# Stepwise changes to a nanobody against a WYL domain-containing protein

The target was a WYL domain-containing protein from Candidatus Nitrososphaera evergladensis.

Target sequence: MAYVYHSIDEIIRAAIVSKNIIEFSYHNHDRIAEPHVYGIHNGRKQLLVYQIGGQSSSGNIPGWRRVNVDEMTSARITTQTFAGPRHYPSGQHGSFDEILAVVTYRDEIAE

Starting nanobody, numbered sequentially along the chain: EVQLQESGGGLVQAGGSLRLSCAASGRTVSEFSMGWFRQAPGKEREFVAEIFRIGRFTYYADSVKGRFTISRDNAKNTVYLQMNSLKPEDTAVYYCAAAGGFSPDDIYWGQGTQVTVSS

Here is the predicted structure of the unmutated complex.
Amino acid sequence: MAYVYHSIDEIIRAAIVSKNIIEFSYHNHDRIAEPHVYGIHNGRKQLLVYQIGGQSSSGNIPGWRRVNVDEMTSARITTQTFAGPRHYPSGQHGSFDEILAVVTYRDEIAE
Amino acid sequence: EVQLQESGGGLVQAGGSLRLSCAASGRTVSEFSMGWFRQAPGKEREFVAEIFRIGRFTYYADSVKGRFTISRDNAKNTVYLQMNSLKPEDTAVYYCAAAGGFSPDDIYWGQGTQVTVSS
Repeated sequence: MAYVYHSIDEIIRAAIVSKNIIEFSYHNHDRIAEPHVYGIHNGRKQLLVYQIGGQSSSGNIPGWRRVNVDEMTSARITTQTFAGPRHYPSGQHGSFDEILAVVTYRDEIAE
Repeated sequence: EVQLQESGGGLVQAGGSLRLSCAASGRTVSEFSMGWFRQAPGKEREFVAEIFRIGRFTYYADSVKGRFTISRDNAKNTVYLQMNSLKPEDTAVYYCAAAGGFSPDDIYWGQGTQVTVSS
């Protein structure tokens, strides 16, 4: 029987490790996105995603979004995976003060 | 828990159409991101189509775009894959999948239905 995670922290970490596309609601829009970098910035947990579907009021889809994790709702891991980090844009929309998880080319982080 | 049962497979001539059904029991299909996968002999299982839990957004593999349509009927608790303009390379066992959403391993699979496209 597979272990199931119930906290958004655990769901995000698992999706980054396994490179699964996630779905969630944020600022009244439903979003389908690749989770790339999970970290802390200015005391808030944030997730850098590459949004591939759904809606956004702030820009083009697909595109990079930096979301506050405490404002994400209904986050779920989907059946679809993605290849890994994207080379351009690098996903550097700003620094994180602390990195909690980051997507890699492998299924697991070496250290 | 959710159980998934596919149906609608069979033998069809190239250029023809089939509609696959995935009937769910135990829980409702609206609770899941629902997908179709296929596996041809000697090949790994590959993604075909997904209908997401929220917004009813859909996503397709490039090889099936414009020919296949995934849909969901909540009243019948069933997900469909309408397959048009079928090609011999579409020959495979087609599997329905439901993502529980709480881990990468939290996926429910059907038993599969065979689709054979003759030239």

None of these binders was made or assayed; all structures and effects on binding are computed predictions.

## Step 1: Tyr59Met

Tyr59Met, in the binder's CDR2, improved predicted binding. The tyrosine had rested against target Gln80, whereas methionine lay against Ile52 on a target strand, a suitable partner for a flexible, nonpolar side chain. Binder Glu50 also gained a hydrogen bond to Gln80, so the benefit may have come from either new contact. This design became the template for further changes.

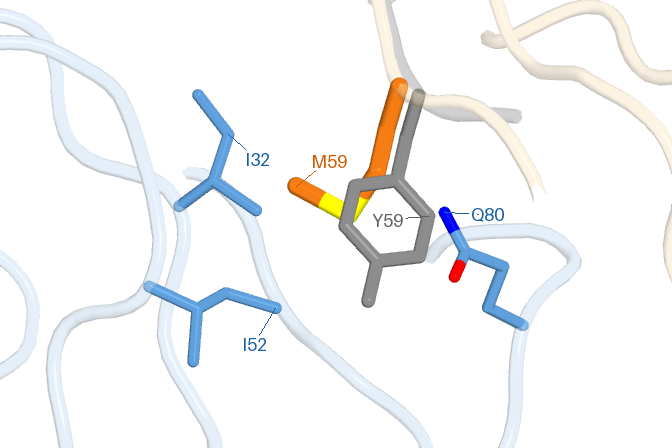
Tyr59Met with target Ile32, Ile52 and Gln80, showing the old side chain in gray, the new one in orange and target residues in blue. These views use one predicted model apiece and draw its polar contacts as dashes; the text follows the consensus of the predictions, so the two can differ.

## Step 2: Phe102Gly

In CDR3, Phe102Gly brought a large predicted loss. The template's phenylalanine lay against target Val4 and Arg76, and its backbone hydrogen-bonded to that of Tyr5. The variant could not be placed reliably on the target. Glycine probably gave up the ring's packing while also loosening the binder's loop.

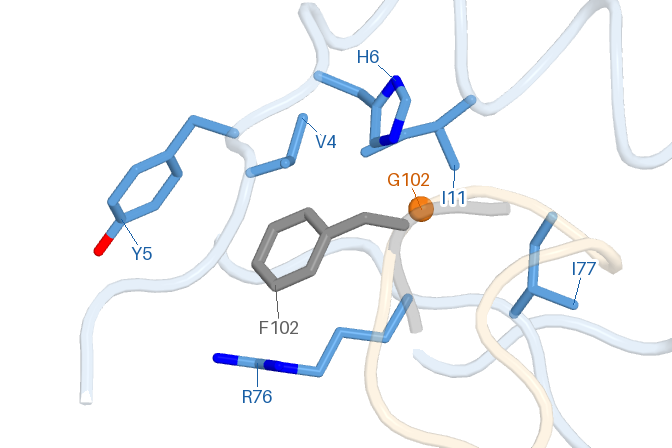
Phe102Gly with target Val4, Tyr5, Ile11, Arg76 and Ile77.

## Step 3: Arg53Glu

The CDR2 variant Arg53Glu was predicted to bind far worse. Arg53 had formed a salt bridge with target Glu23 and a hydrogen bond to the backbone of Ser74, although it also sat against the like-charged Arg76. No dependable binding arrangement emerged with glutamate. Reversing the charge might have suited Arg76, but losing the salt bridge and facing Glu23 with another acid evidently mattered more.

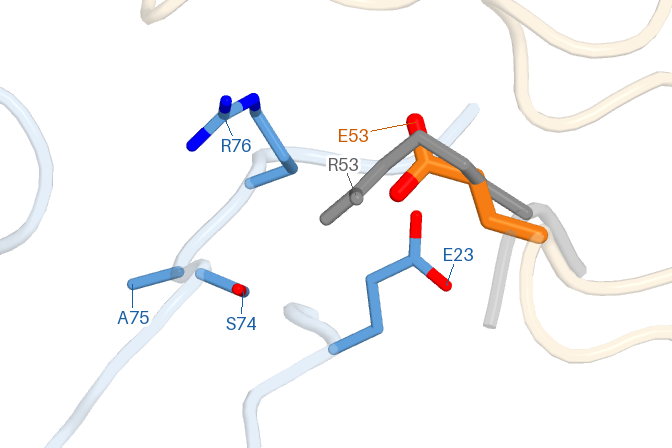
Arg53Glu, overlaid on the template's pose, with target Glu23, Ser74, Ala75 and Arg76.

## Step 4: Glu50Gln

Glu50Gln, also in CDR2, greatly reduced predicted binding. The glutamate had hydrogen-bonded to the backbone and side chain of target Thr79, as well as to Gln80. The variant's position on the target was uncertain. Glutamine is nearly the same size, but it is neutral and exchanges one acceptor oxygen for a donor group, which suggests that this target loop needed the full carboxylate.

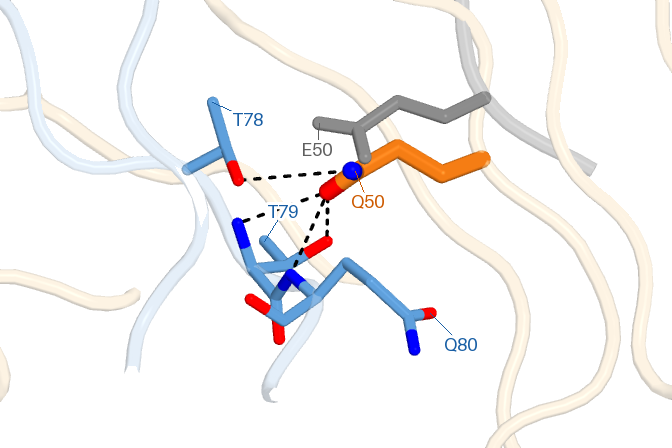
Glu50Gln with target Thr78, Thr79 and Gln80.

## Step 5: Phe102Leu

With Phe102Leu, predicted binding fell sharply. Leucine kept a hydrophobic side chain where the CDR3 ring had met target Val4 and Arg76, yet the complex had no well-defined arrangement. Together with the glycine result, this implied that the size and flat shape of the ring mattered as well as its nonpolar character.

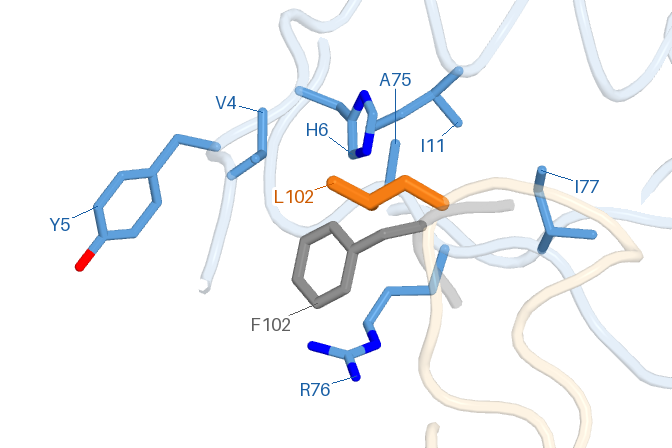
Phe102Leu with target Val4, Tyr5, Ile11, Arg76 and Ile77.

## Step 6: Gly100Glu

The CDR3 change Gly100Glu was predicted to impair binding severely. Gly100 had only grazed target Arg76, and the variant yielded no trustworthy complex, so the contacts did not explain the loss. An acid near an arginine can be favorable, but this loop may have needed glycine's small size or its unusual range of backbone angles.

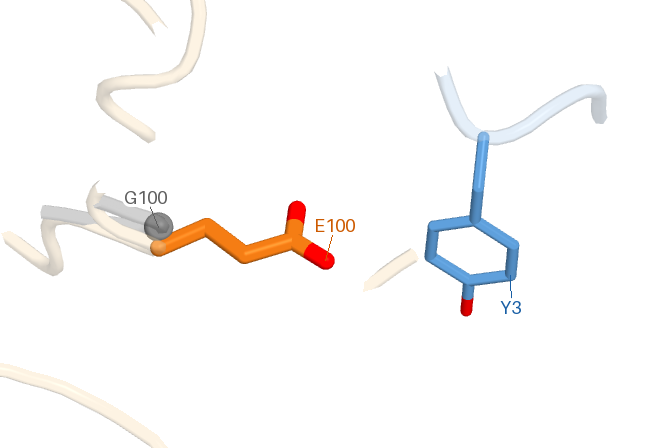
Gly100Glu with target Tyr3.

## Step 7: Phe102Pro

Phe102Pro produced a large predicted loss. How the variant would sit on the target was unresolved. Proline restricts the backbone and lacks an amide hydrogen, which could have disturbed the pairing with target Tyr5. However, the simplest reading of the glycine, leucine and proline results was that each removed the aromatic ring from Val4 and Arg76.

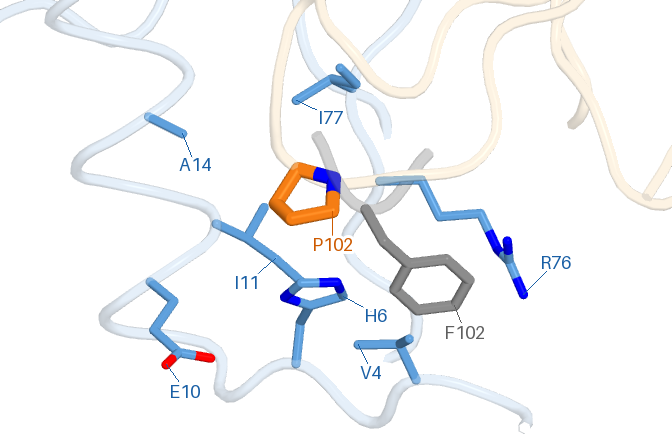
Phe102Pro with target Val4, Ile11, Ala14, Arg76 and Ile77.

## Step 8: Gly101Val

Predicted binding was much reduced by Gly101Val in CDR3. Gly101 had made a backbone-to-backbone hydrogen bond with target Ile77, which required the two chains to approach closely. The variant lacked a convincing bound position. Valine, branched right next to the backbone, probably crowded that approach or altered the loop's shape.

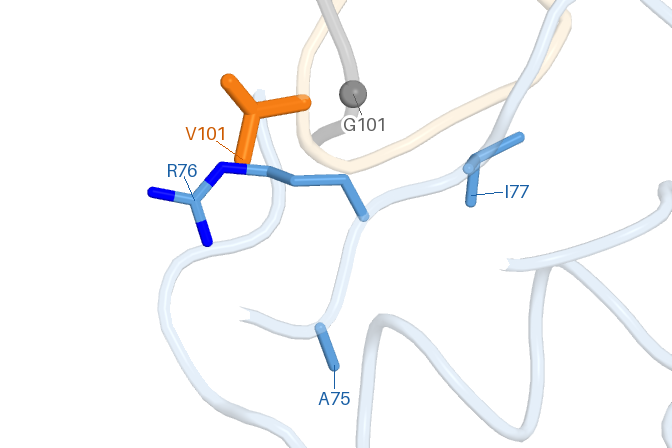
Gly101Val, overlaid on the template's pose, with target Ala75, Arg76 and Ile77.

## Step 9: Phe52Gly

Phe52Gly gave a design predicted to bind much worse. This CDR2 ring had spanned target Ile32, on a strand, and Thr78, in a loop. The variant could not be positioned with any certainty. Removing the side chain presumably left a gap over these residues and may have weakened the support for neighboring binder Arg53.

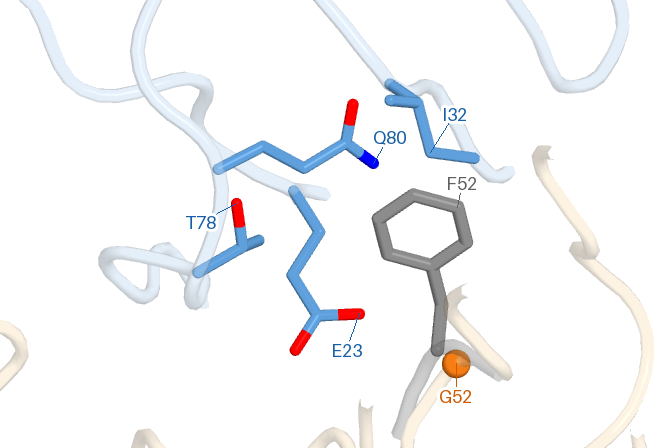
Phe52Gly, overlaid on the template's pose, with target Glu23, Ile32, Thr78 and Gln80.

## Step 10: Ser103Asn

A large predicted loss followed Ser103Asn in CDR3. Serine had hydrogen-bonded to the backbone of target Tyr3 and nestled against Tyr5, whereas asparagine only brushed His6 and Ile77. Binder Phe102 also lost its contact with Val4 and its backbone bond to Tyr5, leaning on His6 instead. The larger polar group seemed to shift the loop against the target's N-terminal segment, disrupting its neighbor's contacts along with its own.

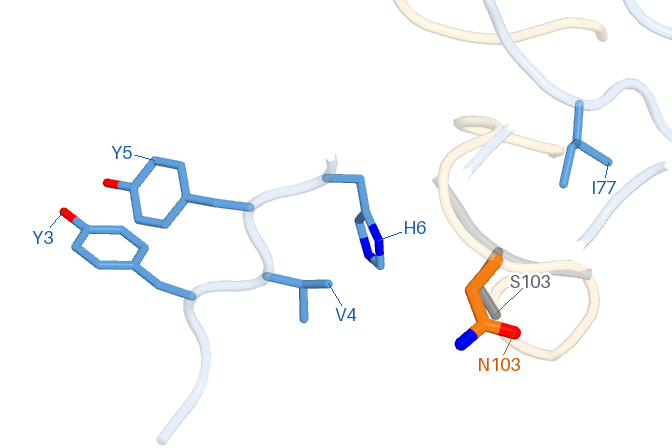
Ser103Asn with target Tyr3, Val4, Tyr5, His6 and Ile77.

## Step 11: Glu50Arg

Glu50Arg was predicted to impair binding heavily. It put a long, positive hydrogen-bond donor in place of the acceptor that had engaged target Thr79 and Gln80, and no reliable complex resulted. As with glutamine, the likely cause was the missing carboxylate, perhaps compounded here by bulk.

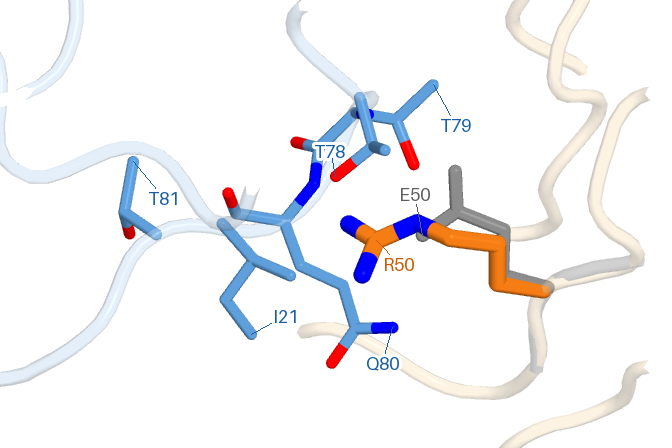
Glu50Arg, overlaid on the template's pose, with target Thr78, Thr79 and Gln80.

## Step 12: Pro104Ile

For Pro104Ile, in CDR3, predicted binding was greatly reduced. Proline had fitted against Ala14 and Ser18 of a target helix and against Ile77. The variant's placement was doubtful. Isoleucine is also nonpolar, so the site probably depended on proline's compact shape or on the bend it imposed on the binder's loop.

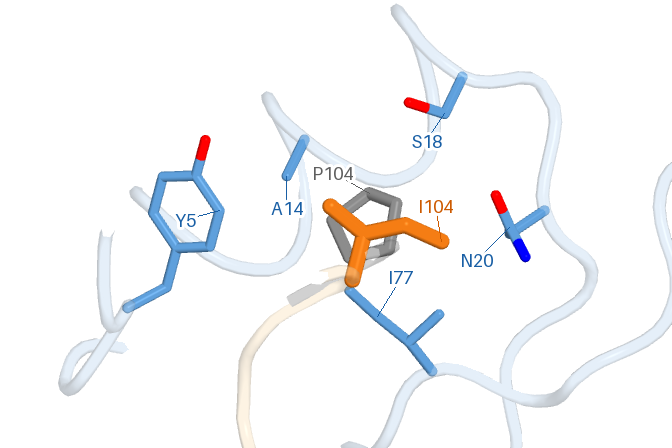
Pro104Ile with target Tyr5, Ala14, Ser18, Asn20 and Ile77.

## Step 13: Met34Thr

Met34Thr, in CDR1, yielded a predicted gain. Neither residue touched the target consistently, so contacts offered no explanation. This position usually points into a nanobody's core, and a smaller side chain may have subtly adjusted the loops above it. The change joined Tyr59Met in the template.

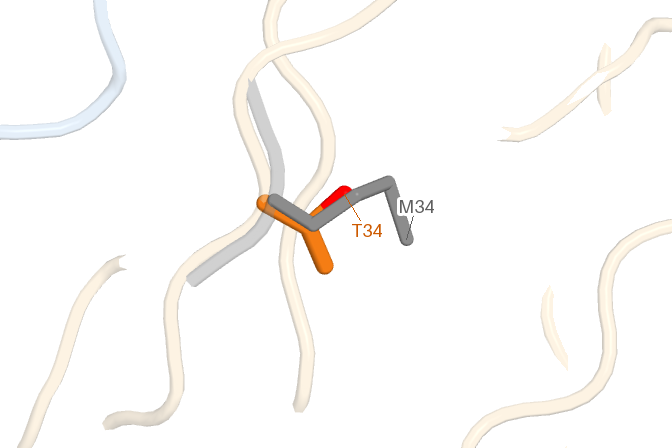
Met34Thr, with no target residue near enough to be drawn.

## Step 14: Ala97Gly

The variant carrying Ala97Gly, at the base of CDR3, was predicted to bind far worse. Both alanine and glycine made only glancing contact with target Thr79, but binder Glu50 lost its hydrogen bond to Gln80. The alanine's methyl group may have steadied this part of the binder, making the effect indirect.

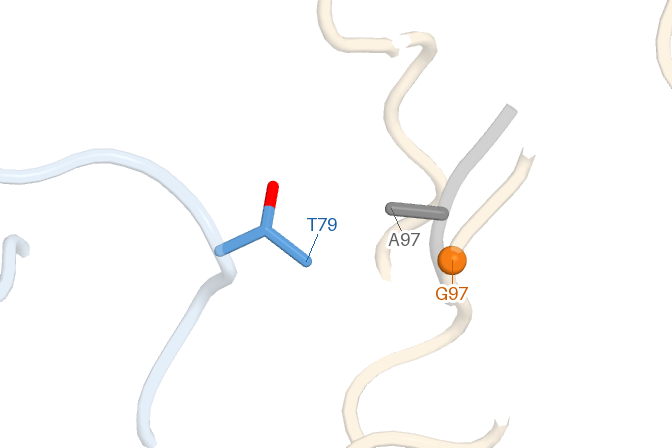
Ala97Gly with target Thr79.

## Step 15: Arg56Gly

Arg56Gly, in CDR2, was predicted to improve binding. Neither side of the exchange had a lasting contact with the target, but binder Arg53 gained a hydrogen bond to the side chain of target Ser74. Glycine may have let the CDR2 turn settle into a more favorable shape. The change was carried into the template.

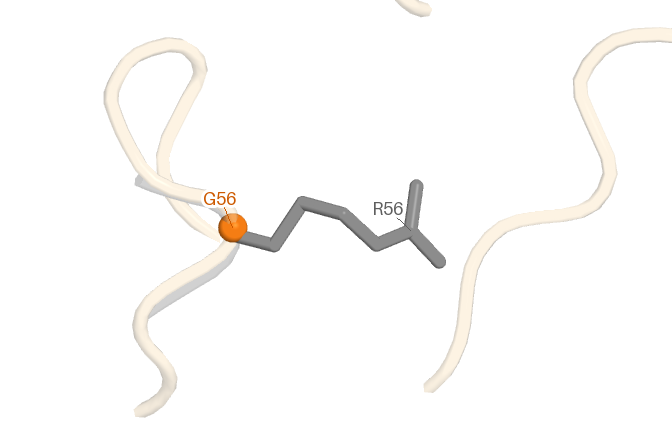
Arg56Gly, with no target residue near enough to be drawn.

## Step 16: Gly101Leu

Gly101Leu led to a large predicted loss. The glycine's backbone had paired with that of target Ile77, and the leucine variant had no credible bound arrangement. Leucine branches farther from the backbone than valine, yet both were unfavorable, which pointed to a general need for glycine's small size or flexibility.

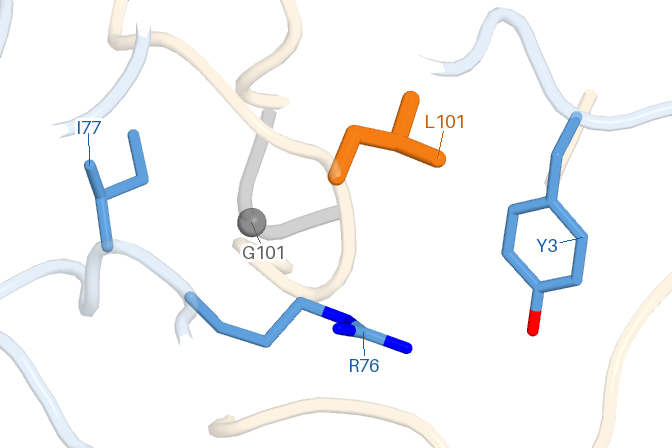
Gly101Leu with target Tyr3, Arg76 and Ile77.

## The best design

The best design combined Met34Thr, Arg56Gly and Tyr59Met. It was predicted to bind far better than the starting nanobody, with a confidently modelled interface.

Final sequence: EVQLQESGGGLVQAGGSLRLSCAASGRTVSEFSTGWFRQAPGKEREFVAEIFRIGGFTMYADSVKGRFTISRDNAKNTVYLQMNSLKPEDTAVYYCAAAGGFSPDDIYWGQGTQVTVSS

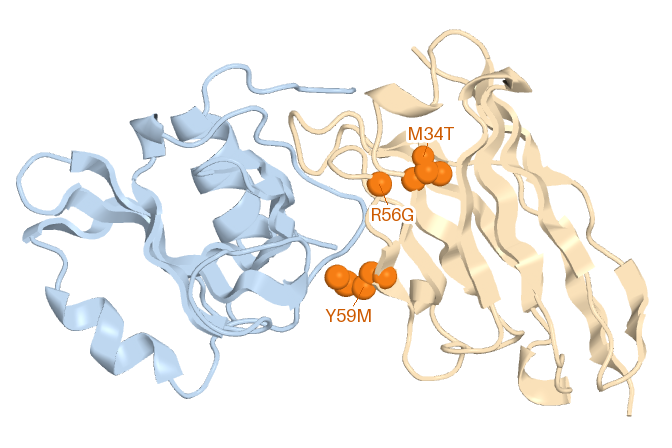
The whole final complex, with the target in pale blue, the binder in pale orange and the side chains that differ from the start as orange spheres.

## What this target wants from a binder

The predictions favored a binder that held the target loop from Ser74 to Gln80 with both CDR2 and CDR3. In CDR2, that meant a carboxylate at position 50 for target Thr79 and Gln80, an aromatic ring at 52 over Ile32 and Thr78, and arginine at 53 for Glu23 and Ser74. Methionine at 59, reaching target Ile52, was preferred to tyrosine. Binder Ile54, Phe57 and the framework residues Phe37 and Phe47 added packing but were never varied.

In CDR3, the predictions favored the existing shape: alanine at 97, glycines at 100 and 101 for a close approach to target Arg76 and Ile77, phenylalanine at 102 against Val4 and Arg76, serine at 103 for the Tyr3 backbone, and proline at 104 against the helix.

They argued against adding bulk at those glycines, removing either aromatic ring, neutralizing or reversing the charge at 50, or reversing it at 53. Even mild substitutions at these contacts were costly. The predicted gains came instead from repacking at position 59 and from smaller residues at 34 and 56, which had no consistent contact with the target.